A nanobody against a Paenibacillus DUF4303 protein

The target is a DUF4303 domain-containing protein from Paenibacillus, possibly a single domain of it: MKPTQEIEALTAEIADVARTSFRTLFENGERYYYCTLFTTGEGHAPSISAWSWEALEREAARQGEESGTPGSTIAELIKWSYADSPYCCFRDENFDDVKQLFMEVLPLRNLKLTNGIVNLIRG

The starting nanobody, numbered sequentially rather than by an antibody scheme, is: QVQLVESGGGLVQAGGSLRLSCAASGSTSSIISIGWYRQAPGKQRELVAVIRMFEPPLYADSVEGRSTISSDNAKNTVYLQLSSLKPEDTAVYYCNANVVLDGTWENKKMYWGQGTQVTVSS

The predicted pose of the binder on its target:
Amino acid sequence: MKPTQEIEALTAEIADVARTSFRTLFENGERYYYCTLFTTGEGHAPSISAWSWEALEREAARQGEESGTPGSTIAELIKWSYADSPYCCFRDENFDDVKQLFMEVLPLRNLKLTNGIVNLIRG
Amino acid sequence: QVQLVESGGGLVQAGGSLRLSCAASGSTSSIISIGWYRQAPGKQRELVAVIRMFEPPLYADSVEGRSTISSDNAKNTVYLQLSSLKPEDTAVYYCNANVVLDGTWENKKMYWGQGTQVTVSS
């Protein structure tokens, strides 16, 4: 493995895609308090997620209405959950080129990570 | 379309334990979380615990320290283990799934099971 140059190129591409994706998301004028770059640990390219206070209020109200649970209680439980956000995986297609780099740079890691952490319901 | 079937409810003495099961079927690959809620007569439904993709489980304060949520993904089943049960835990327990529709994370829907009764006698 030629780790420094390939890893540096992959890192730069991830940063550029993440920056572009967040910049696009932030154009909606909402007040963001959380953003993250995450991976599933299965050798997949990363994705982004974020929360604005406005999105939190809307999602907590939706879950509260559907569940009969106070929205304020829901908001406290989900406010740091990247997967509950309506902005989870925002513009994931922007990471398509990064996915190609993952396949080229980390083939052995992909084989080992196919047995990694799986979705809570689906493997 | 997601279907949820709860089981494992029943009558138990205070201090006892129960394990509730929630079996999911249908379009289960779109489920991002499975939660347990409960509703006692005359009270609002309250969240008990949630298991989520790639995040630690969440527990309501009322059951923290005496509940464990877990999954068996091969069986598409989520479990809620309740211990040190109190009469205040008497309720109908509902399983729910939060599901992403059409691959669009802004477009989510909750699906619910029929509920299972837990009764804790003193």
């Amino acid at each position: 493995m030629k780790p420094t140059q390939e890893i540096e190129a992959l890192t730069a591409e991830i940063a550029d895609v993440a920056r572009t994706s967040f910049r696009t998301l932030f154009e909606n004028g909402e007040r963001y308090y959380y953003c993250t770059l995450f991976t599933t640990g299965e050798g997949h390219a990363p994705s982004i997620s974020a929360w604005s206070w406005e999105a939190l209020e809307r999602e907590a109200a939706r879950q509260g209405e559907e569940s009969g649970t106070p929205g304020s209680t829901i908001a406290e439980l989900i406010k740091w959950s990247y997967a509950d956000s309506p902005y989870c995986c925002f513009r994931d297609e922007n990471f398509d080129d990064v996915k190609q780099l993952f396949m080229e740079v980390l083939p052995l890691r992909n084989l080992k990570l196919t047995n990694g952490i799986v979705n809570l319901i689906r493997g | 379309q997601v279907q949820l079937v709860e089981s494992g409810g029943g009558l138990v003495q205070a201090g006892g334990s129960l394990r509730l099961s929630c079996a999911a079927s249908g379009s289960t690959s779109s489920i991002i979380s499975i939660g347990w809620y409960r509703q006692a007569p005359g009270k609002q439904r309250e969240l008990v615990a949630v298991i989520r993709m790639f995040e630690p489980p969440l527990y309501a304060d009322s059951v923290e320290g005496r509940s464990t949520i877990s999954s068996d993904n091969a069986k598409n089943t989520v479990y809620l283990q309740l211990s040190s049960l109190k009469p205040e835990d008497t309720a109908v327990y509902y399983c729910n799934a939060n599901v992403v529709l059409d691959g669009t994370w802004e477009n989510k829907k909750m699906y619910w099971g029929q509920g299972t009764q837990v009764t804790v006698s003193s």

All structures and outcomes here come from computation, and none has been measured in an experiment.

The first design combines S29→Y/E55→W, which probably leaves the binder holding the target far less tightly. Binder S29, in CDR1, has no steady contact, whereas E55, in CDR2, hydrogen-bonds to target S81 and the backbone of Y82 and A83. The variant cannot be placed on the target with confidence. Losing those bonds is a plausible cause, but the changes are not separated. The starting sequence remains the template, the best design so far, on which the next is built.

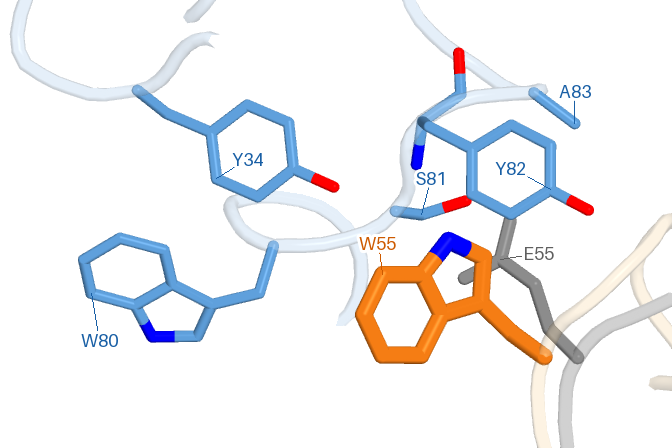
E55→W laid onto the earlier pose near target S81, Y82 and A83, with the old side chain gray, the new one orange and target residues blue. Throughout, dashed lines are the polar contacts of just the one model drawn; the text goes by what most predictions agree on, which may be fewer bonds.

The S29→D change seems to do nothing for predicted binding. The aspartate only grazes target I121, as suits a position at the edge of the interface. Binder N98 and M110 pick up contacts elsewhere without evident benefit, and the template stays.

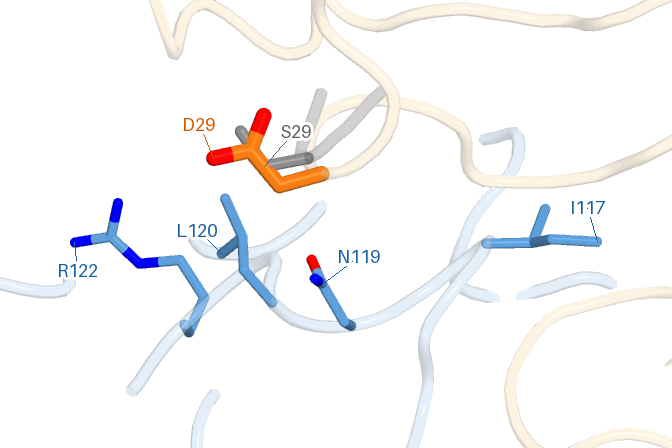
S29→D with target I117, N119, L120 and R122.

Next to the template, the F54→L/L58→N variant is predicted to bind about equally well. In CDR2, leucine 54 still rests against target T40 and Y82, but lacks the phenylalanine's contact with N119 and its backbone hydrogen bond to Y82. Asparagine 58 touches target L77 as leucine did, and binder R52 gains a salt bridge to target D84. Gains and losses may cancel; neither change is kept.

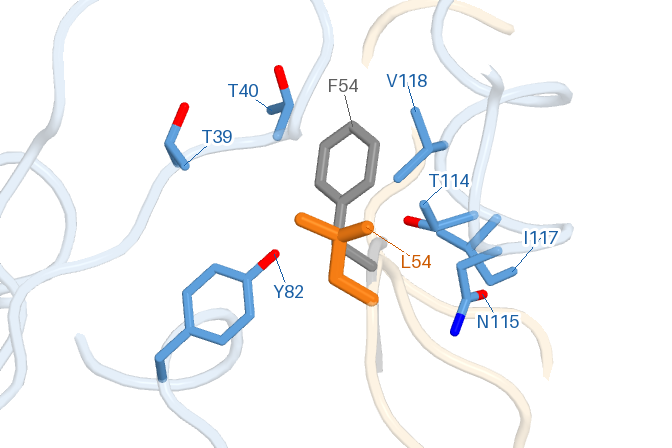
F54→L with target residues including T39, T40 and Y82.

I34→P probably weakens binding greatly. Binder I34, in CDR1, lies against target L120, and with proline no reliable pose emerges. Proline has no backbone NH and restricts the chain's shape, so it may disturb the nanobody's fold as well as this hydrophobic contact. I34 stays.

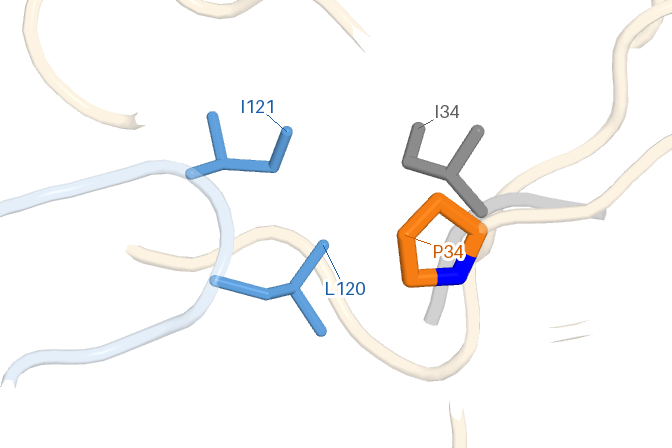
I34→P laid onto the earlier pose near target L120 and I121.

The K109→F change seems to hurt predicted binding. Binder K109, in CDR3, only brushes target R62 and E66, yet the variant's placement becomes uncertain. An aromatic ring may suit these charged surroundings poorly, though such faint contacts do not really explain the result. The lysine is retained.

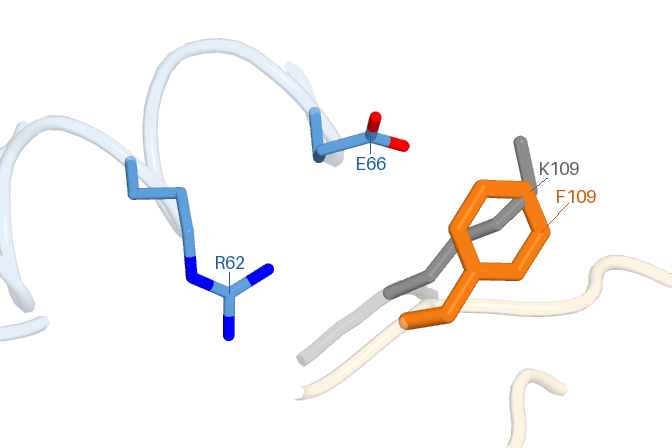
K109→F with target R62 and E66.

Compared with the template, the L58→Q variant is predicted to bind better. Leucine simply leans on target L77, in a helix, while glutamine's amide can hydrogen-bond to that residue's backbone. Binder R52 also forms a salt bridge to target D84 and W105 reaches P86, although K108 loses a bond to the S85 backbone. The new bond at 58 plausibly contributes, and this design becomes the template.

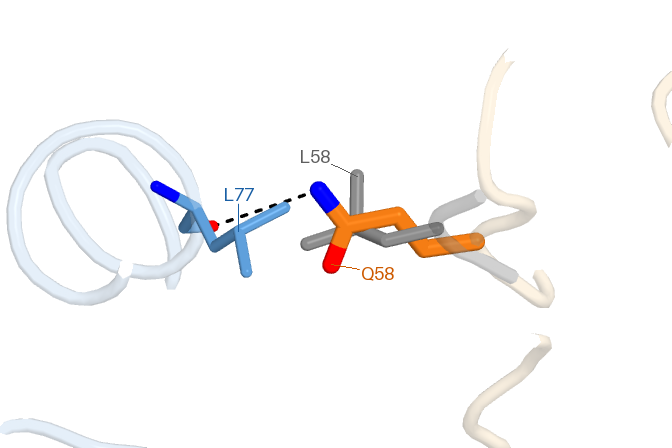
L58→Q with target L77.

S29→G/W105→Y probably tightens binding. Glycine 29 gives up a faint touch on target N119. In CDR3, tyrosine 105 keeps the tryptophan's contacts with the target loop residues P86, C88 and C89 but leaves A83, which binder M53 now meets. The smaller ring may fit this loop more comfortably, or glycine may relax CDR1; the pair does not tell us which. Both changes enter the template.

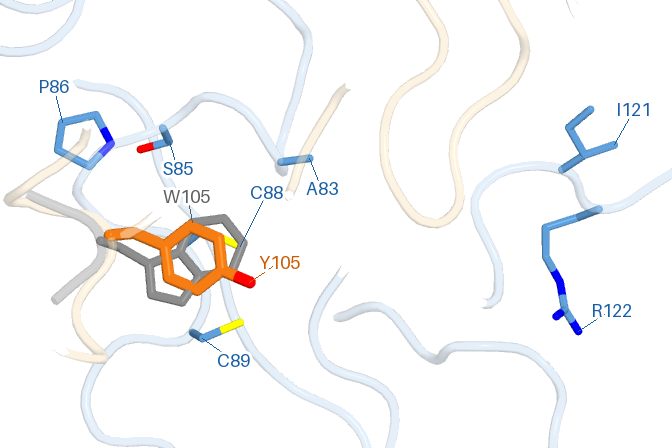
W105→Y with target residues including A83, P86, C88 and C89.

The I51→L/E106→A change seems to make little difference to predicted binding. Binder position 51, in CDR2, has no lasting target contact with either side chain. In CDR3, E106 rests on target P86, while alanine makes a backbone-to-backbone hydrogen bond with it instead. The glutamate looks dispensable, but the template is unchanged.

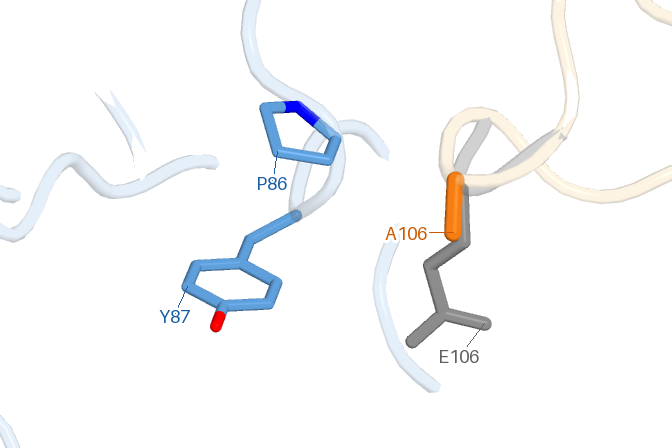
E106→A with target P86 and Y87.

Against the template, the N98→D variant is expected to bind better. Binder N98, in CDR3, hydrogen-bonds to target R62, and aspartate turns this into a salt bridge with almost no change in size. The new negative charge also sits near target E59 and D84, but the attraction apparently outweighs that repulsion. D98 is carried forward.

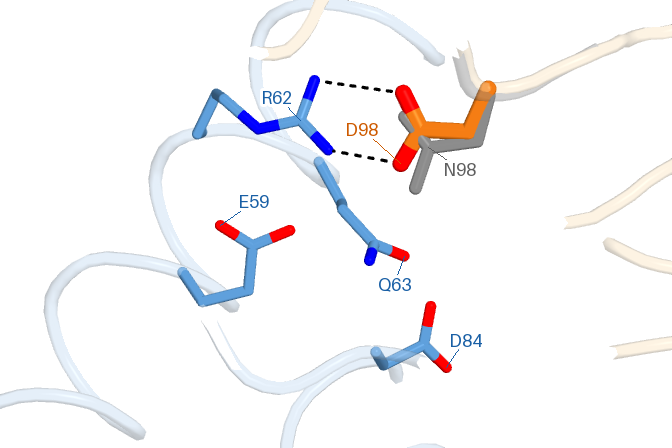
N98→D with target E59, R62, Q63 and D84.

At the same position, D98→W probably leaves the binder far weaker. Tryptophan lies against target R62 and Q63 but cannot make the salt bridge. Binder K108 stops packing on R62, and framework residues Q44 and R45 lose their contacts with target P70 and T69. Together, the three residues tried here suggest a site for a small polar group, preferably acidic. D98 stays.

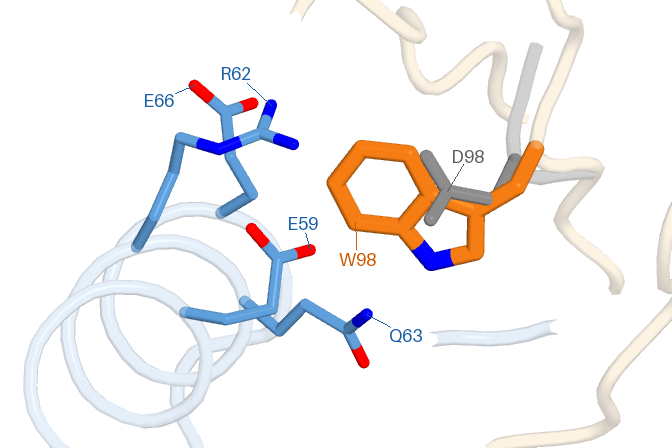
D98→W with target E59, R62, Q63 and E66.

The K108→N change seems to hurt predicted binding badly. This CDR3 lysine forms a salt bridge with target E59, hydrogen-bonds to the D84 backbone and lies along R62 despite their like charges. Asparagine keeps only the backbone hydrogen bond to R62. It presumably lacks both the reach and the charge for the rest, and the template keeps K108.

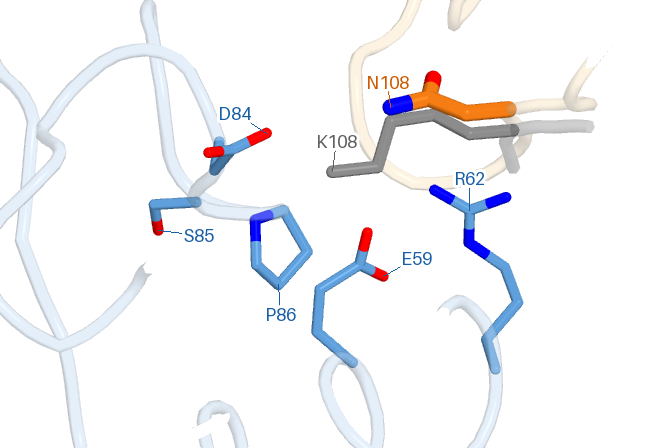
K108→N with target residues including E59, R62 and D84.

Next to the template, the Q58→W variant is predicted to bind worse. Tryptophan still touches target L77 but loses the hydrogen bond to its backbone. The whole binder shifts: despite some new contacts, framework Q44, R45 and L47 let go of target P70, T69 and L77, respectively. The ring may be too bulky for the original pose, and Q58 stays.

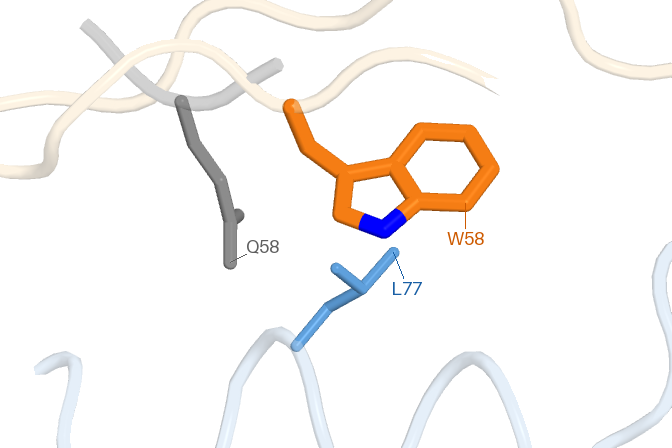
Q58→W with target L77.

F54→I/Q58→F probably loosens binding. Isoleucine 54 only skims target T39 and Y82, where phenylalanine sat against T40 and Y82 and made a backbone hydrogen bond. Phenylalanine 58 touches target L77 without bonding to it, and the same framework contacts vanish as with tryptophan. That echo points toward position 58, but either change could be responsible, and neither is kept.

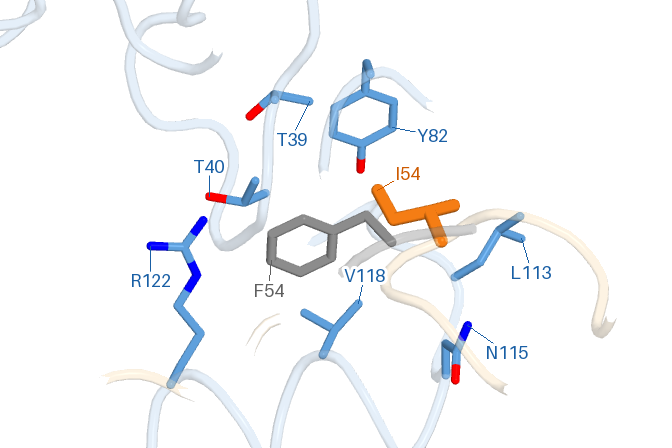
F54→I with target residues including T39, T40 and Y82.

The K109→R change seems to leave predicted binding where it was. Arginine, like lysine, makes only glancing contact with target R62 and E66. Set beside the phenylalanine result, this suggests that a flexible, positive side chain suits the position. The template stands.

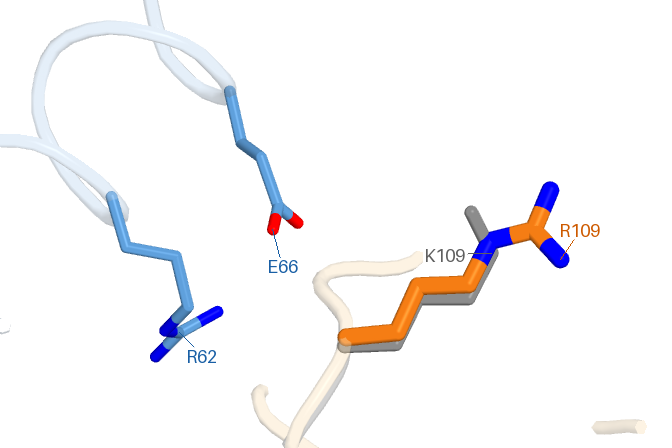
K109→R with target R62 and E66.

Relative to the template, the F54→W variant is predicted to bind about as well. Tryptophan preserves the contacts with target T40 and Y82, including the backbone hydrogen bond, and extends to F38 and C89. There is evidently room for a larger ring, but more contact need not mean more predicted affinity. F54 is retained.

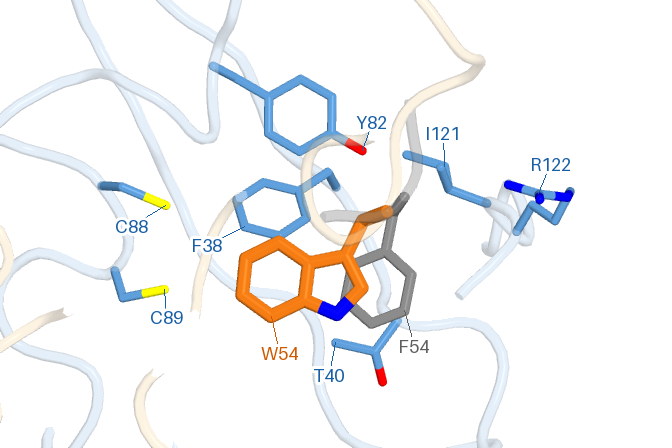
F54→W with target residues including F38, T40, Y82 and C89.

The best design overall carries S29→G/L58→Q/N98→D/W105→Y. It has a confidently modelled interface and is predicted to bind far better than the start. Its sequence is: QVQLVESGGGLVQAGGSLRLSCAASGSTGSIISIGWYRQAPGKQRELVAVIRMFEPPQYADSVEGRSTISSDNAKNTVYLQLSSLKPEDTAVYYCNADVVLDGTYENKKMYWGQGTQVTVSS

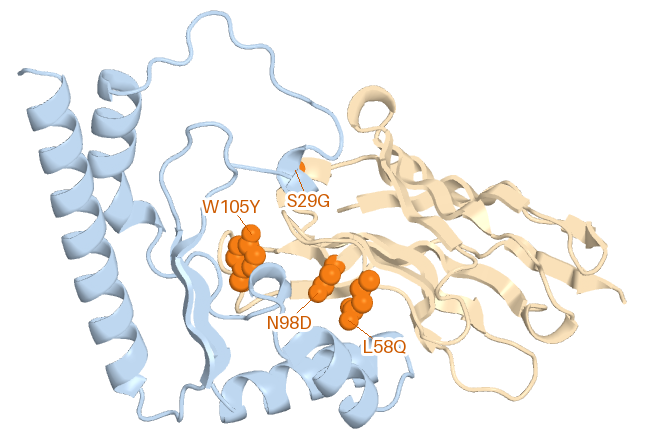
The final complex, with the target pale blue, the binder pale orange and side chains that differ from the start shown as orange spheres.

For this target, the predictions favor complementary charges in CDR3: a small acid at binder 98 facing target R62, and lysine at 108 reaching E59 and the D84 backbone. In CDR2 they favor glutamine at 58, bonding to the target's L77 backbone, and accept either phenylalanine or tryptophan at 54 against T40 and Y82. Binder E55 bonds to target S81 through A83, and R52 pairs with D84, though neither is tested alone. Binder I34 covers target L120, and tyrosine at 105, favored together with G29, covers the P86 to C89 loop.

Binder positions 51 and 106 look tolerant, and 109 takes lysine or arginine. The predictions disfavor proline at 34, asparagine at 108, and bulky rings at 58, 98 and 109. At 58 and 98, those rings also cost the framework its contacts with target T69 and P70, which appear worth preserving.